# Mutations in a minibinder against the LITAF domain-containing protein of Brachionus plicatilis

Target sequence: MSDKEKTLSDISKRKLDKQFKNRELPICPKCGNNQSMIPSVRGKPSEDLYLYSKLGHVKLSGCCETYEGWCKKCENFI

Starting binder sequence: MIKMIKKIFKKLNLKEQLYFIEFVLDFYSKLIKSASSSEKKFIKKEMYEFRDLVSEFKKKNYDKLKLADRAYLEAIMGPILQLIKNN

This is the structural model for those sequences.
């Protein structure tokens, strides 16, 4: 089996959910709602945060700018 | 300016290349935001070339990079394209 298929532990997922799932999300100007919006996170991620982003719960930006969110439908940062 | 950036980039070691990518991204983000309408078309072309440079670097060095650095390189692809699209 591949070592590349590392998964996020339930404990880590619950911790990250508490950190990110309660955030107020911006309205996407293209959609007019926040139904496809997920939080944006900048910087170099931990392994757990990276795995969390791969599950679609947050969008990593990596750059020096801070975004409020990512619209999954419109594929843009807000 | 991208020709000079590529020349410098090739001379750097792996860790210096990662820092330089961050520096260049910051440079282009400020440049395109302050540029005149006539200058933006040229800057966008350079930013596409920069994105290609980063993508090739990521592919070439993927197994040598730490997870955090690989994740960073994957993450900046969206912001680069968004800067181009929005300016």

All structures and binding effects described here were predicted by computation, and none was measured experimentally.

## A to M at position 71

Binder A71, in helix 4, lay against the target's P45 and Y50. With methionine there, the modelled interaction got weaker, and the starting design remained the running best. The mutant could not be placed reliably, perhaps because this spot lacks room for a long side chain.

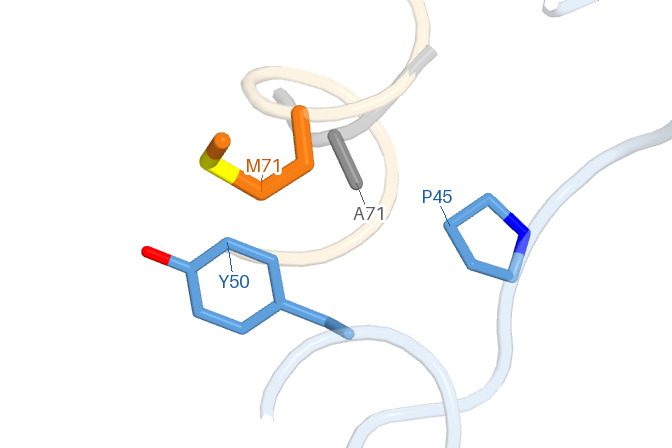
A to M at position 71 beside target P45 and Y50, with the old side chain gray, the new one orange and target residues blue. Each close-up shows one of several predicted models, with close polar atoms joined by dashes; a bond that most other predictions lack is treated as absent in the text.

## G to L at position 78 and P to E at position 79

In helix 4, binder G78 grazed target F77, while P79 rested on S61, Y67 and F77. The double mutant brought a large predicted gain and became the running best. L78 covered target W70 and F77, and E79 hydrogen-bonded to the target backbone from G62 to E65. Nonpolar burial and satisfied backbone groups probably outweighed the nearby negative charge of E65, and replacing glycine and proline may also have steadied the helix.

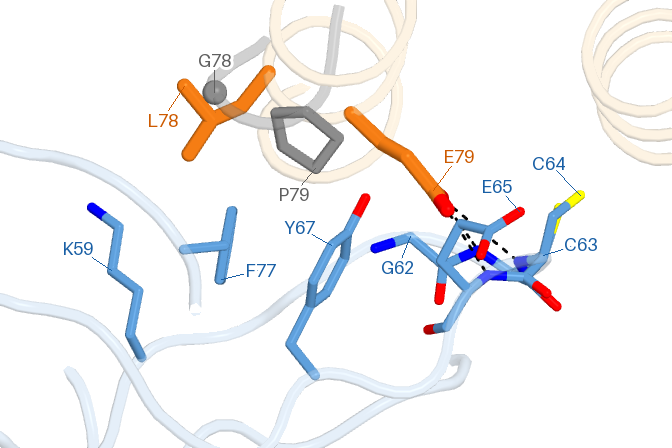
G to L at position 78 and P to E at position 79, with target G62 to E65 and F77.

## A to T at position 75 and E to A at position 79

Binder A75 sat against target L60 and S61, and E79 held the loop backbone. Predicted binding was greatly reduced, and neither mutation was kept. T75 retained only L60, while A79 could not make the hydrogen bonds. Losing that anchor is a plausible cause, although the branched threonine may also have fitted poorly.

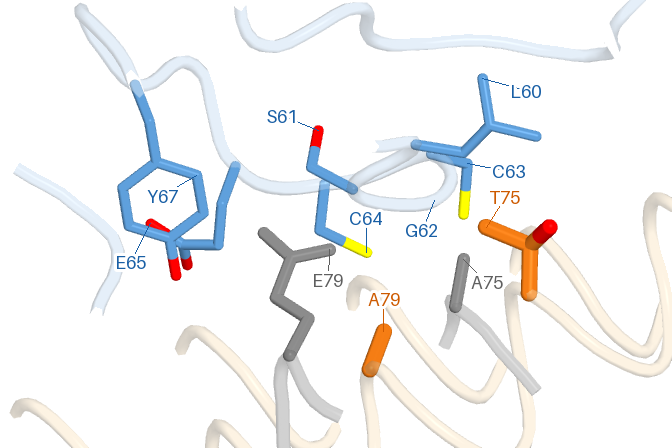
A to T at position 75 and E to A at position 79, with target L60 to E65.

## A to M at position 75 and K to R at position 85

Binder A75 touched target L60 and S61, and K85 hydrogen-bonded to N76. This mutant underperformed heavily in silico and was discarded. M75 lost S61, R85 found no stable partner, and binder L78 left both aromatic rings. Extra bulk at position 75 may have displaced the helix.

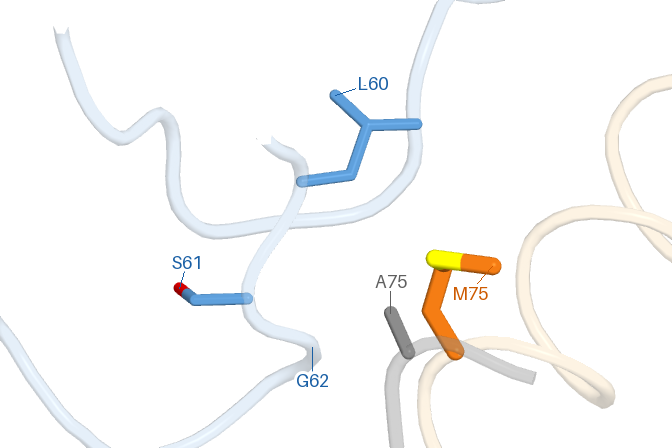
A to M at position 75, with target L60, S61 and G62.

## L to M at position 25 and Q to H at position 82

Binder L25, in helix 2, touched target C63 and C64; Q82 contacted Y67 and F77 and hydrogen-bonded to N76 and the F77 backbone. The modelled interaction got stronger, making this the running best. M25 kept both cysteines, and H82 kept both aromatics without the hydrogen bonds. Histidine's ring may suit those neighbours, but neither mutation was tested alone.

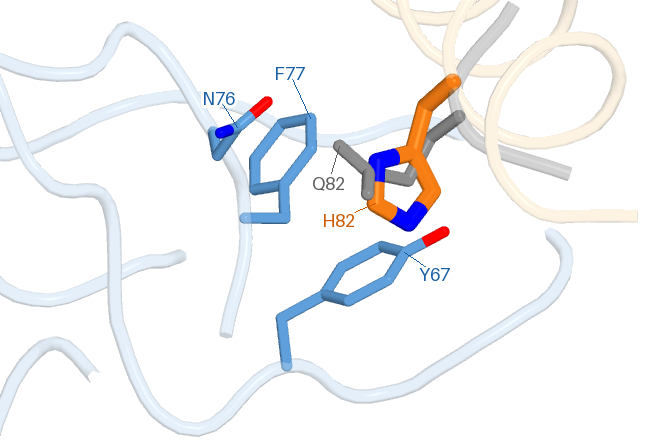
Q to H at position 82, with target Y67, N76 and F77.

## D to E at position 26 and Y to L at position 72

Binder D26 only brushed target C64, whereas Y72 spanned G43, K44, P45, G62 and C63. The pair gave a predicted loss and was dropped. E26 remained peripheral, and L72 lost P45 and C63, suggesting that leucine was too small to bridge these loop segments.

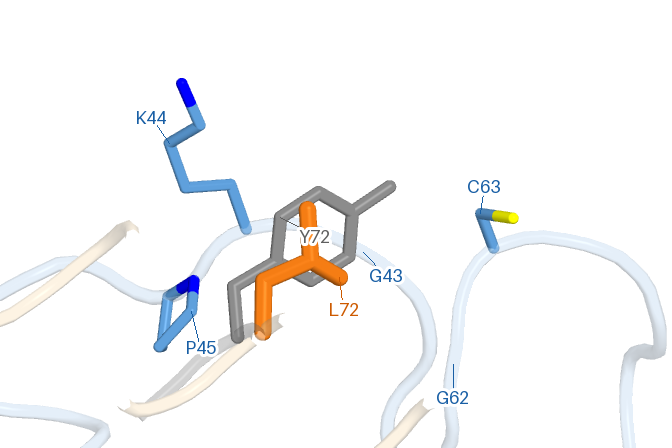
Y to L at position 72, with target G43 to P45, G62 and C63.

## L to F at position 67 and L to A at position 83

Binder L67 leaned on target Y50, and L83 lightly touched E65 and Y67. The mutant was expected to be a much weaker binder and was set aside. F67 reached E47 as well as Y50, but A83 had no lasting contact, and binder S29 and K33 lost packing against C64 and E65. Either mutation could have shifted the fit.

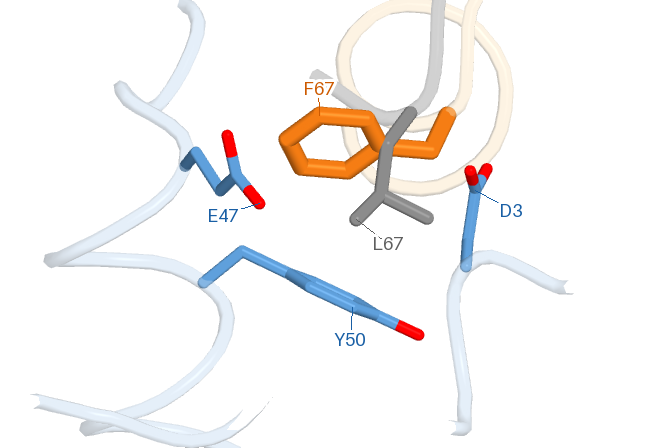
L to F at position 67, with target E47 and Y50.

## L to R at position 83

Binder L83, marginally in contact with target E65 and Y67, was next mutated alone. Predicted binding was essentially unchanged, so leucine stayed. R83 formed a salt bridge with E65, but binder K33 lost packing there and E79 lost its hold on G62, which may have cancelled the benefit.

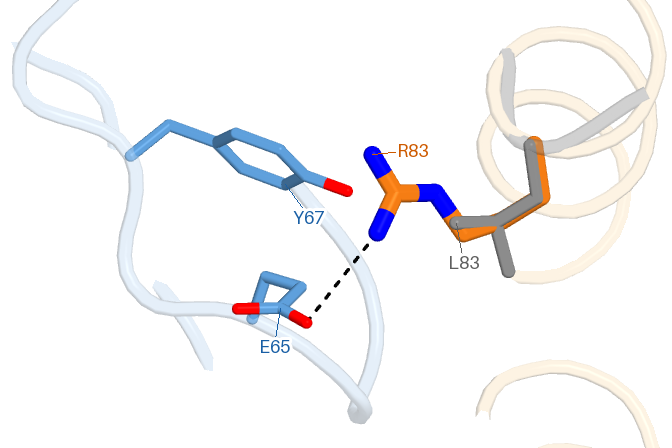
L to R at position 83, with target E65 and Y67.

## E to M at position 79

Binder E79 hydrogen-bonded to the target's G62 to E65 backbone and to Y67. Methionine reduced predicted binding and was not retained. It lay against S61, Y67 and F77, while binder L78 lost W70 and F77. Nonpolar contact apparently could not replace the carboxylate's hydrogen bonds.

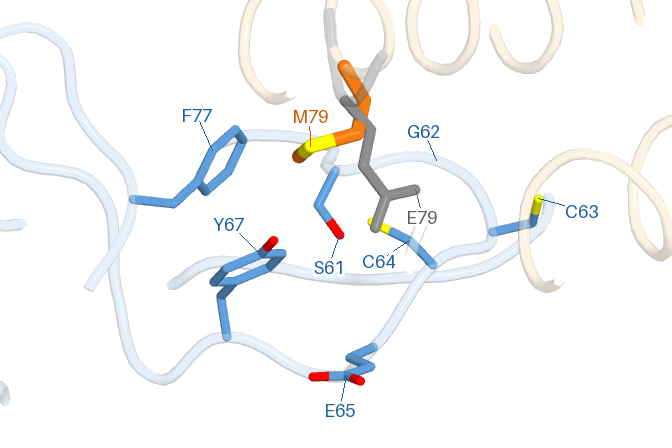
E to M at position 79, with target S61 to E65, Y67 and F77.

## E to Y at position 79

The same loop-binding glutamate was then exchanged for tyrosine. A large predicted loss followed, and E79 stayed. No dependable binding mode emerged; a rigid ring probably could neither fit the loop nor reproduce the hydrogen bonds.

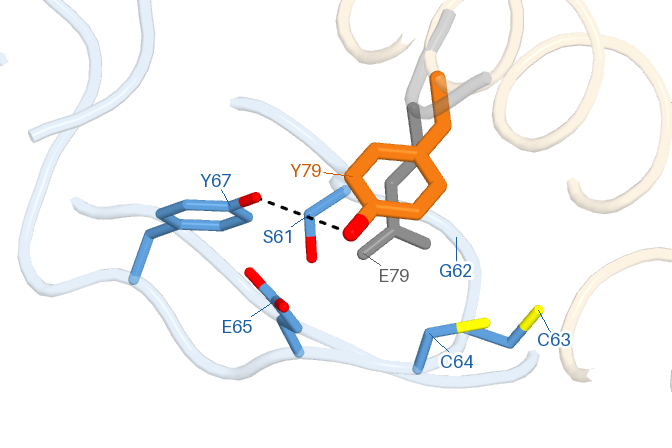
E to Y at position 79, with target S61 to E65 and Y67.

## Y to D at position 72

Binder Y72 bridged target G43 to P45 and G62 to C63. With aspartate, the modelled interaction got much weaker, leaving the running best in place. The mutant's placement was uncertain, but a short, charged side chain was unlikely to replace the ring's broad surface.

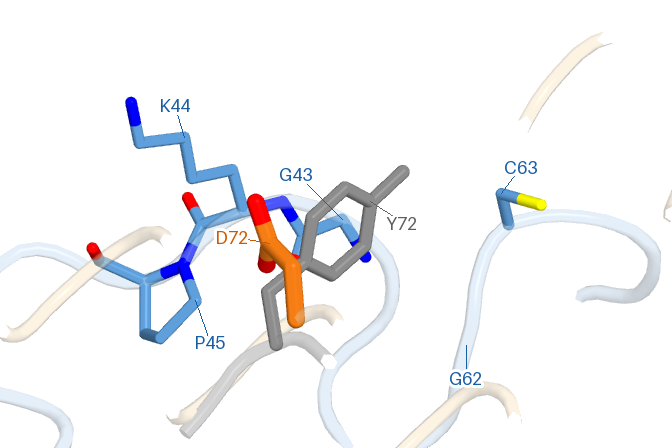
Y to D at position 72, overlaid on the earlier design's pose, with target G43 to P45, G62 and C63.

## E to F at position 22 and L to F at position 83

Binder E22 skimmed target C63, and L83 skimmed E65 and Y67. The mutant underperformed badly in silico and was abandoned. It yielded no trustworthy complex, so crowding by either ring is only a possible explanation.

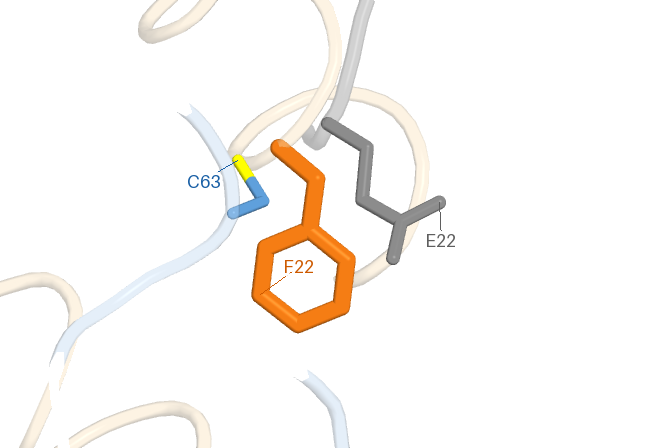
E to F at position 22, with target C63.

## D to K at position 26

Binder D26, in helix 2, had only faint contact with target C64. Lysine improved predicted binding and entered the running best. K26 settled against C63, as did binder E22. Its longer chain probably added surface, and a salt bridge with E22, one helical turn away, might have helped position both.

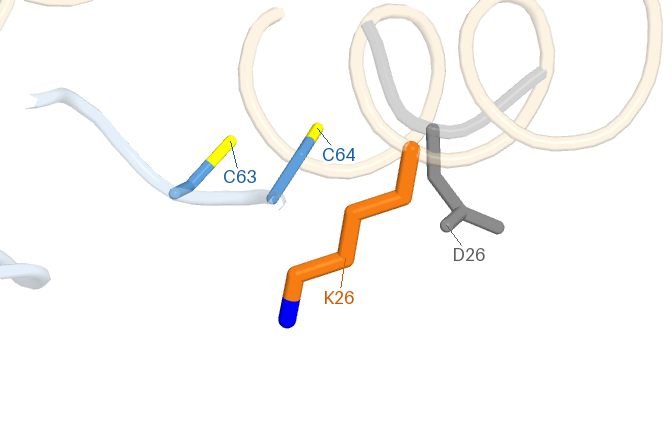
D to K at position 26, with target C63 and C64.

## M to T at position 25 and A to S at position 68

Binder M25 contacted target C63 and C64, while A68 grazed P45. This mutant outperformed the running best in silico and replaced it. T25 kept both cysteines, S68 brushed K44 and P45, and binder E79 gained S61. These small shifts did not clearly explain the result.

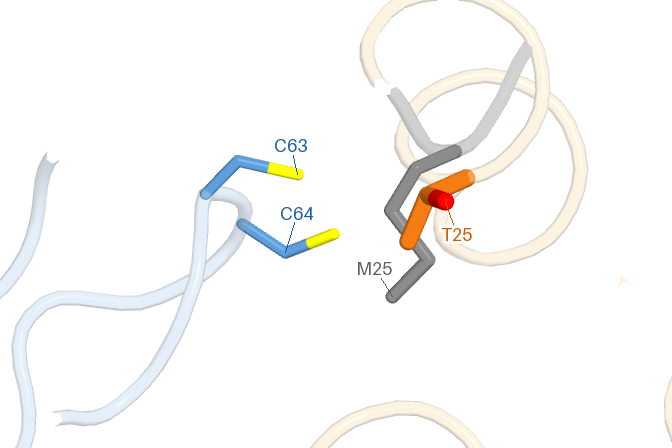
M to T at position 25, with target C63 and C64.

## A to S at position 71 and H to Y at position 82

Binder A71 touched target Y50, and H82 lay against Y67 and F77. Predicted binding was reduced, and both mutations were dropped. S71 kept Y50; Y82 traded Y67 for N76 and hydrogen-bonded to the F77 backbone. Binder L78 lost W70 and F77, which may have cost more than the new bond returned.

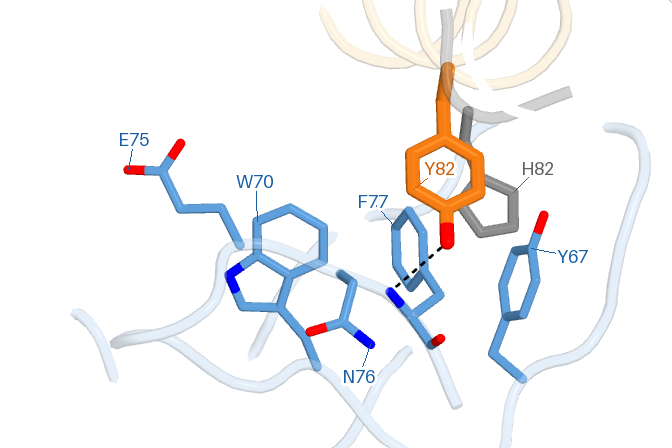
H to Y at position 82, with target Y67, N76 and F77.

## Y to K at position 72 and A to N at position 75

Binder Y72 covered target G43 to P45, G62 and C63, and A75 met L60 and S61. The predicted loss was large, and the running best stood. No convincing pose was obtained, possibly because polar side chains disrupted two neighbouring packing sites.

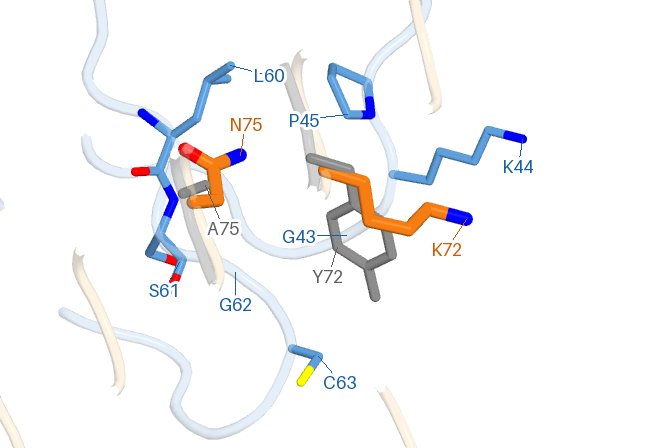
Y to K at position 72 and A to N at position 75, overlaid on the earlier design's pose, with target G43 to P45 and L60 to C63.

## E to D at position 22

Binder E22 now rested against target C63. The aspartate mutant was expected to be a weaker binder and was not adopted. D22 still touched C63, so the contacts offered no explanation, though aspartate's lower helix propensity could have mattered.

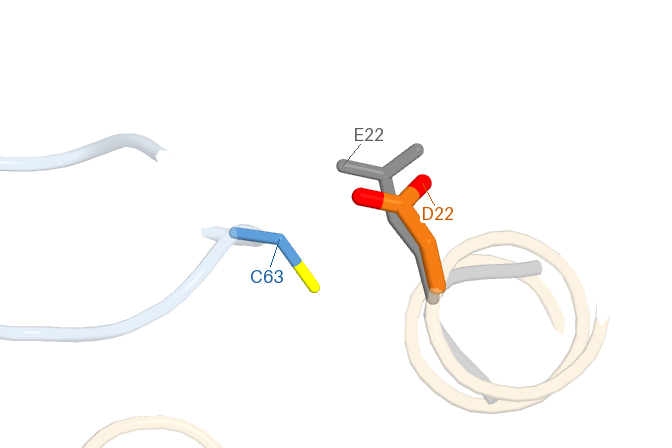
E to D at position 22, with target C63.

## K to E at position 26 and L to M at position 78

Binder K26 contacted target C63, and L78 covered W70 and F77. The modelled interaction got weaker, so neither mutation was carried forward. E26 only brushed R42, C63 and C64, M78 only brushed K59 and F77, and binder E22 lost C63. Looser packing at either site could account for this.

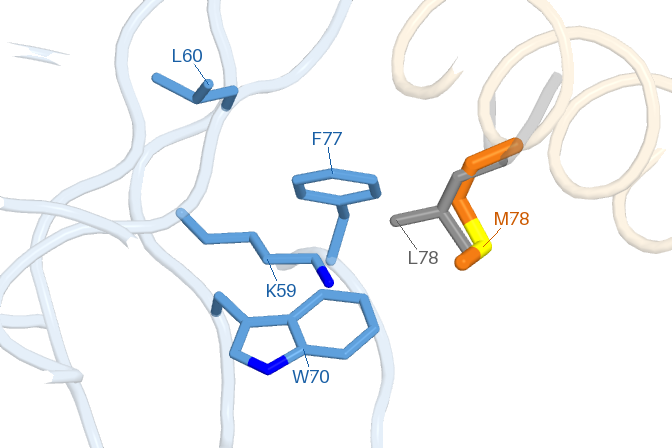
L to M at position 78, with target K59, W70 and F77.

## Y to L at position 72

Binder Y72, still spanning target G43 to P45, G62 and C63, was this time mutated to leucine alone. The mutant underperformed in silico, and tyrosine stayed. L72 reached only K44 and G62. Binder S68 and A71 picked up K44 and P45, but apparently did not compensate for the missing ring.

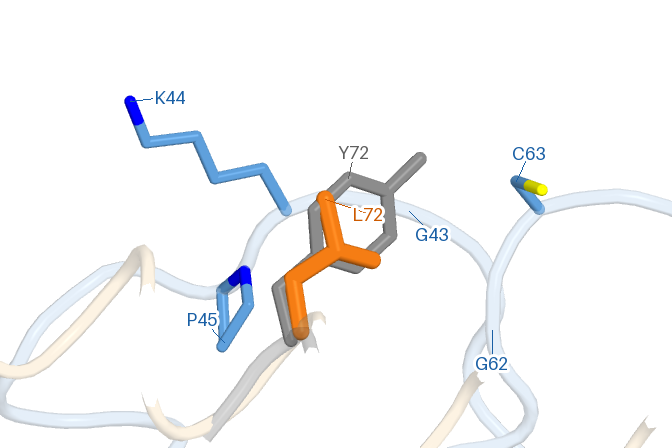
Y to L at position 72, with target G43 to P45, G62 and C63.

## The final design and the target's preferences

The best design overall carried T25, K26, S68, L78, E79 and H82. It was expected to be a much stronger binder than the starting design, and its interface was modelled with confidence.

Final binder sequence: MIKMIKKIFKKLNLKEQLYFIEFVTKFYSKLIKSASSSEKKFIKKEMYEFRDLVSEFKKKNYDKLKLSDRAYLEAIMLEILHLIKNN

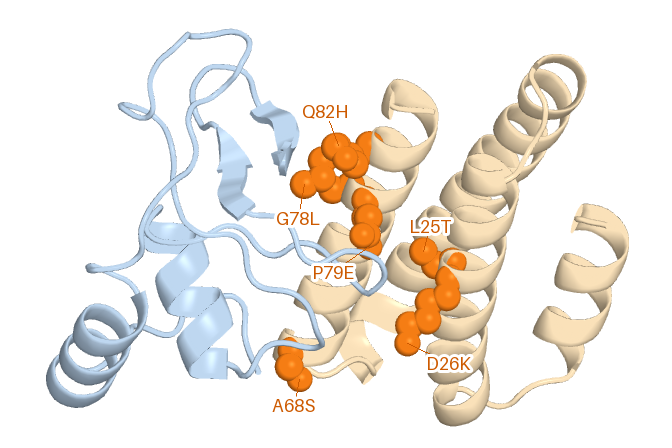
The final complex, with the target pale blue, the binder pale orange and side chains that differ from the start as orange spheres.

The predictions favored an interface centred on binder helix 4, with glutamate at position 79 to hydrogen-bond the target's C63 to E65 backbone and Y67, and a broad tyrosine ring at position 72 to bridge G43 to P45 with G62 and C63. Single mutations supported both. The favored designs also had leucine at position 78 on target W70 and F77, histidine at 82 on Y67 and F77, and small alanines at 71 and 75, although the evidence for 75, 78 and 82 came from paired mutations.

In helix 2, the predictions preferred lysine at 26 and glutamate at 22 over aspartate, both against target C63, with T25 touching C63 and C64. Binder K33 and D69 retained salt bridges with target E65 and K44. The models disfavored bulk at position 71, smaller or charged replacements for Y72, and nonpolar or aromatic replacements for E79. New contacts brought no predicted benefit when they came at the expense of these anchors.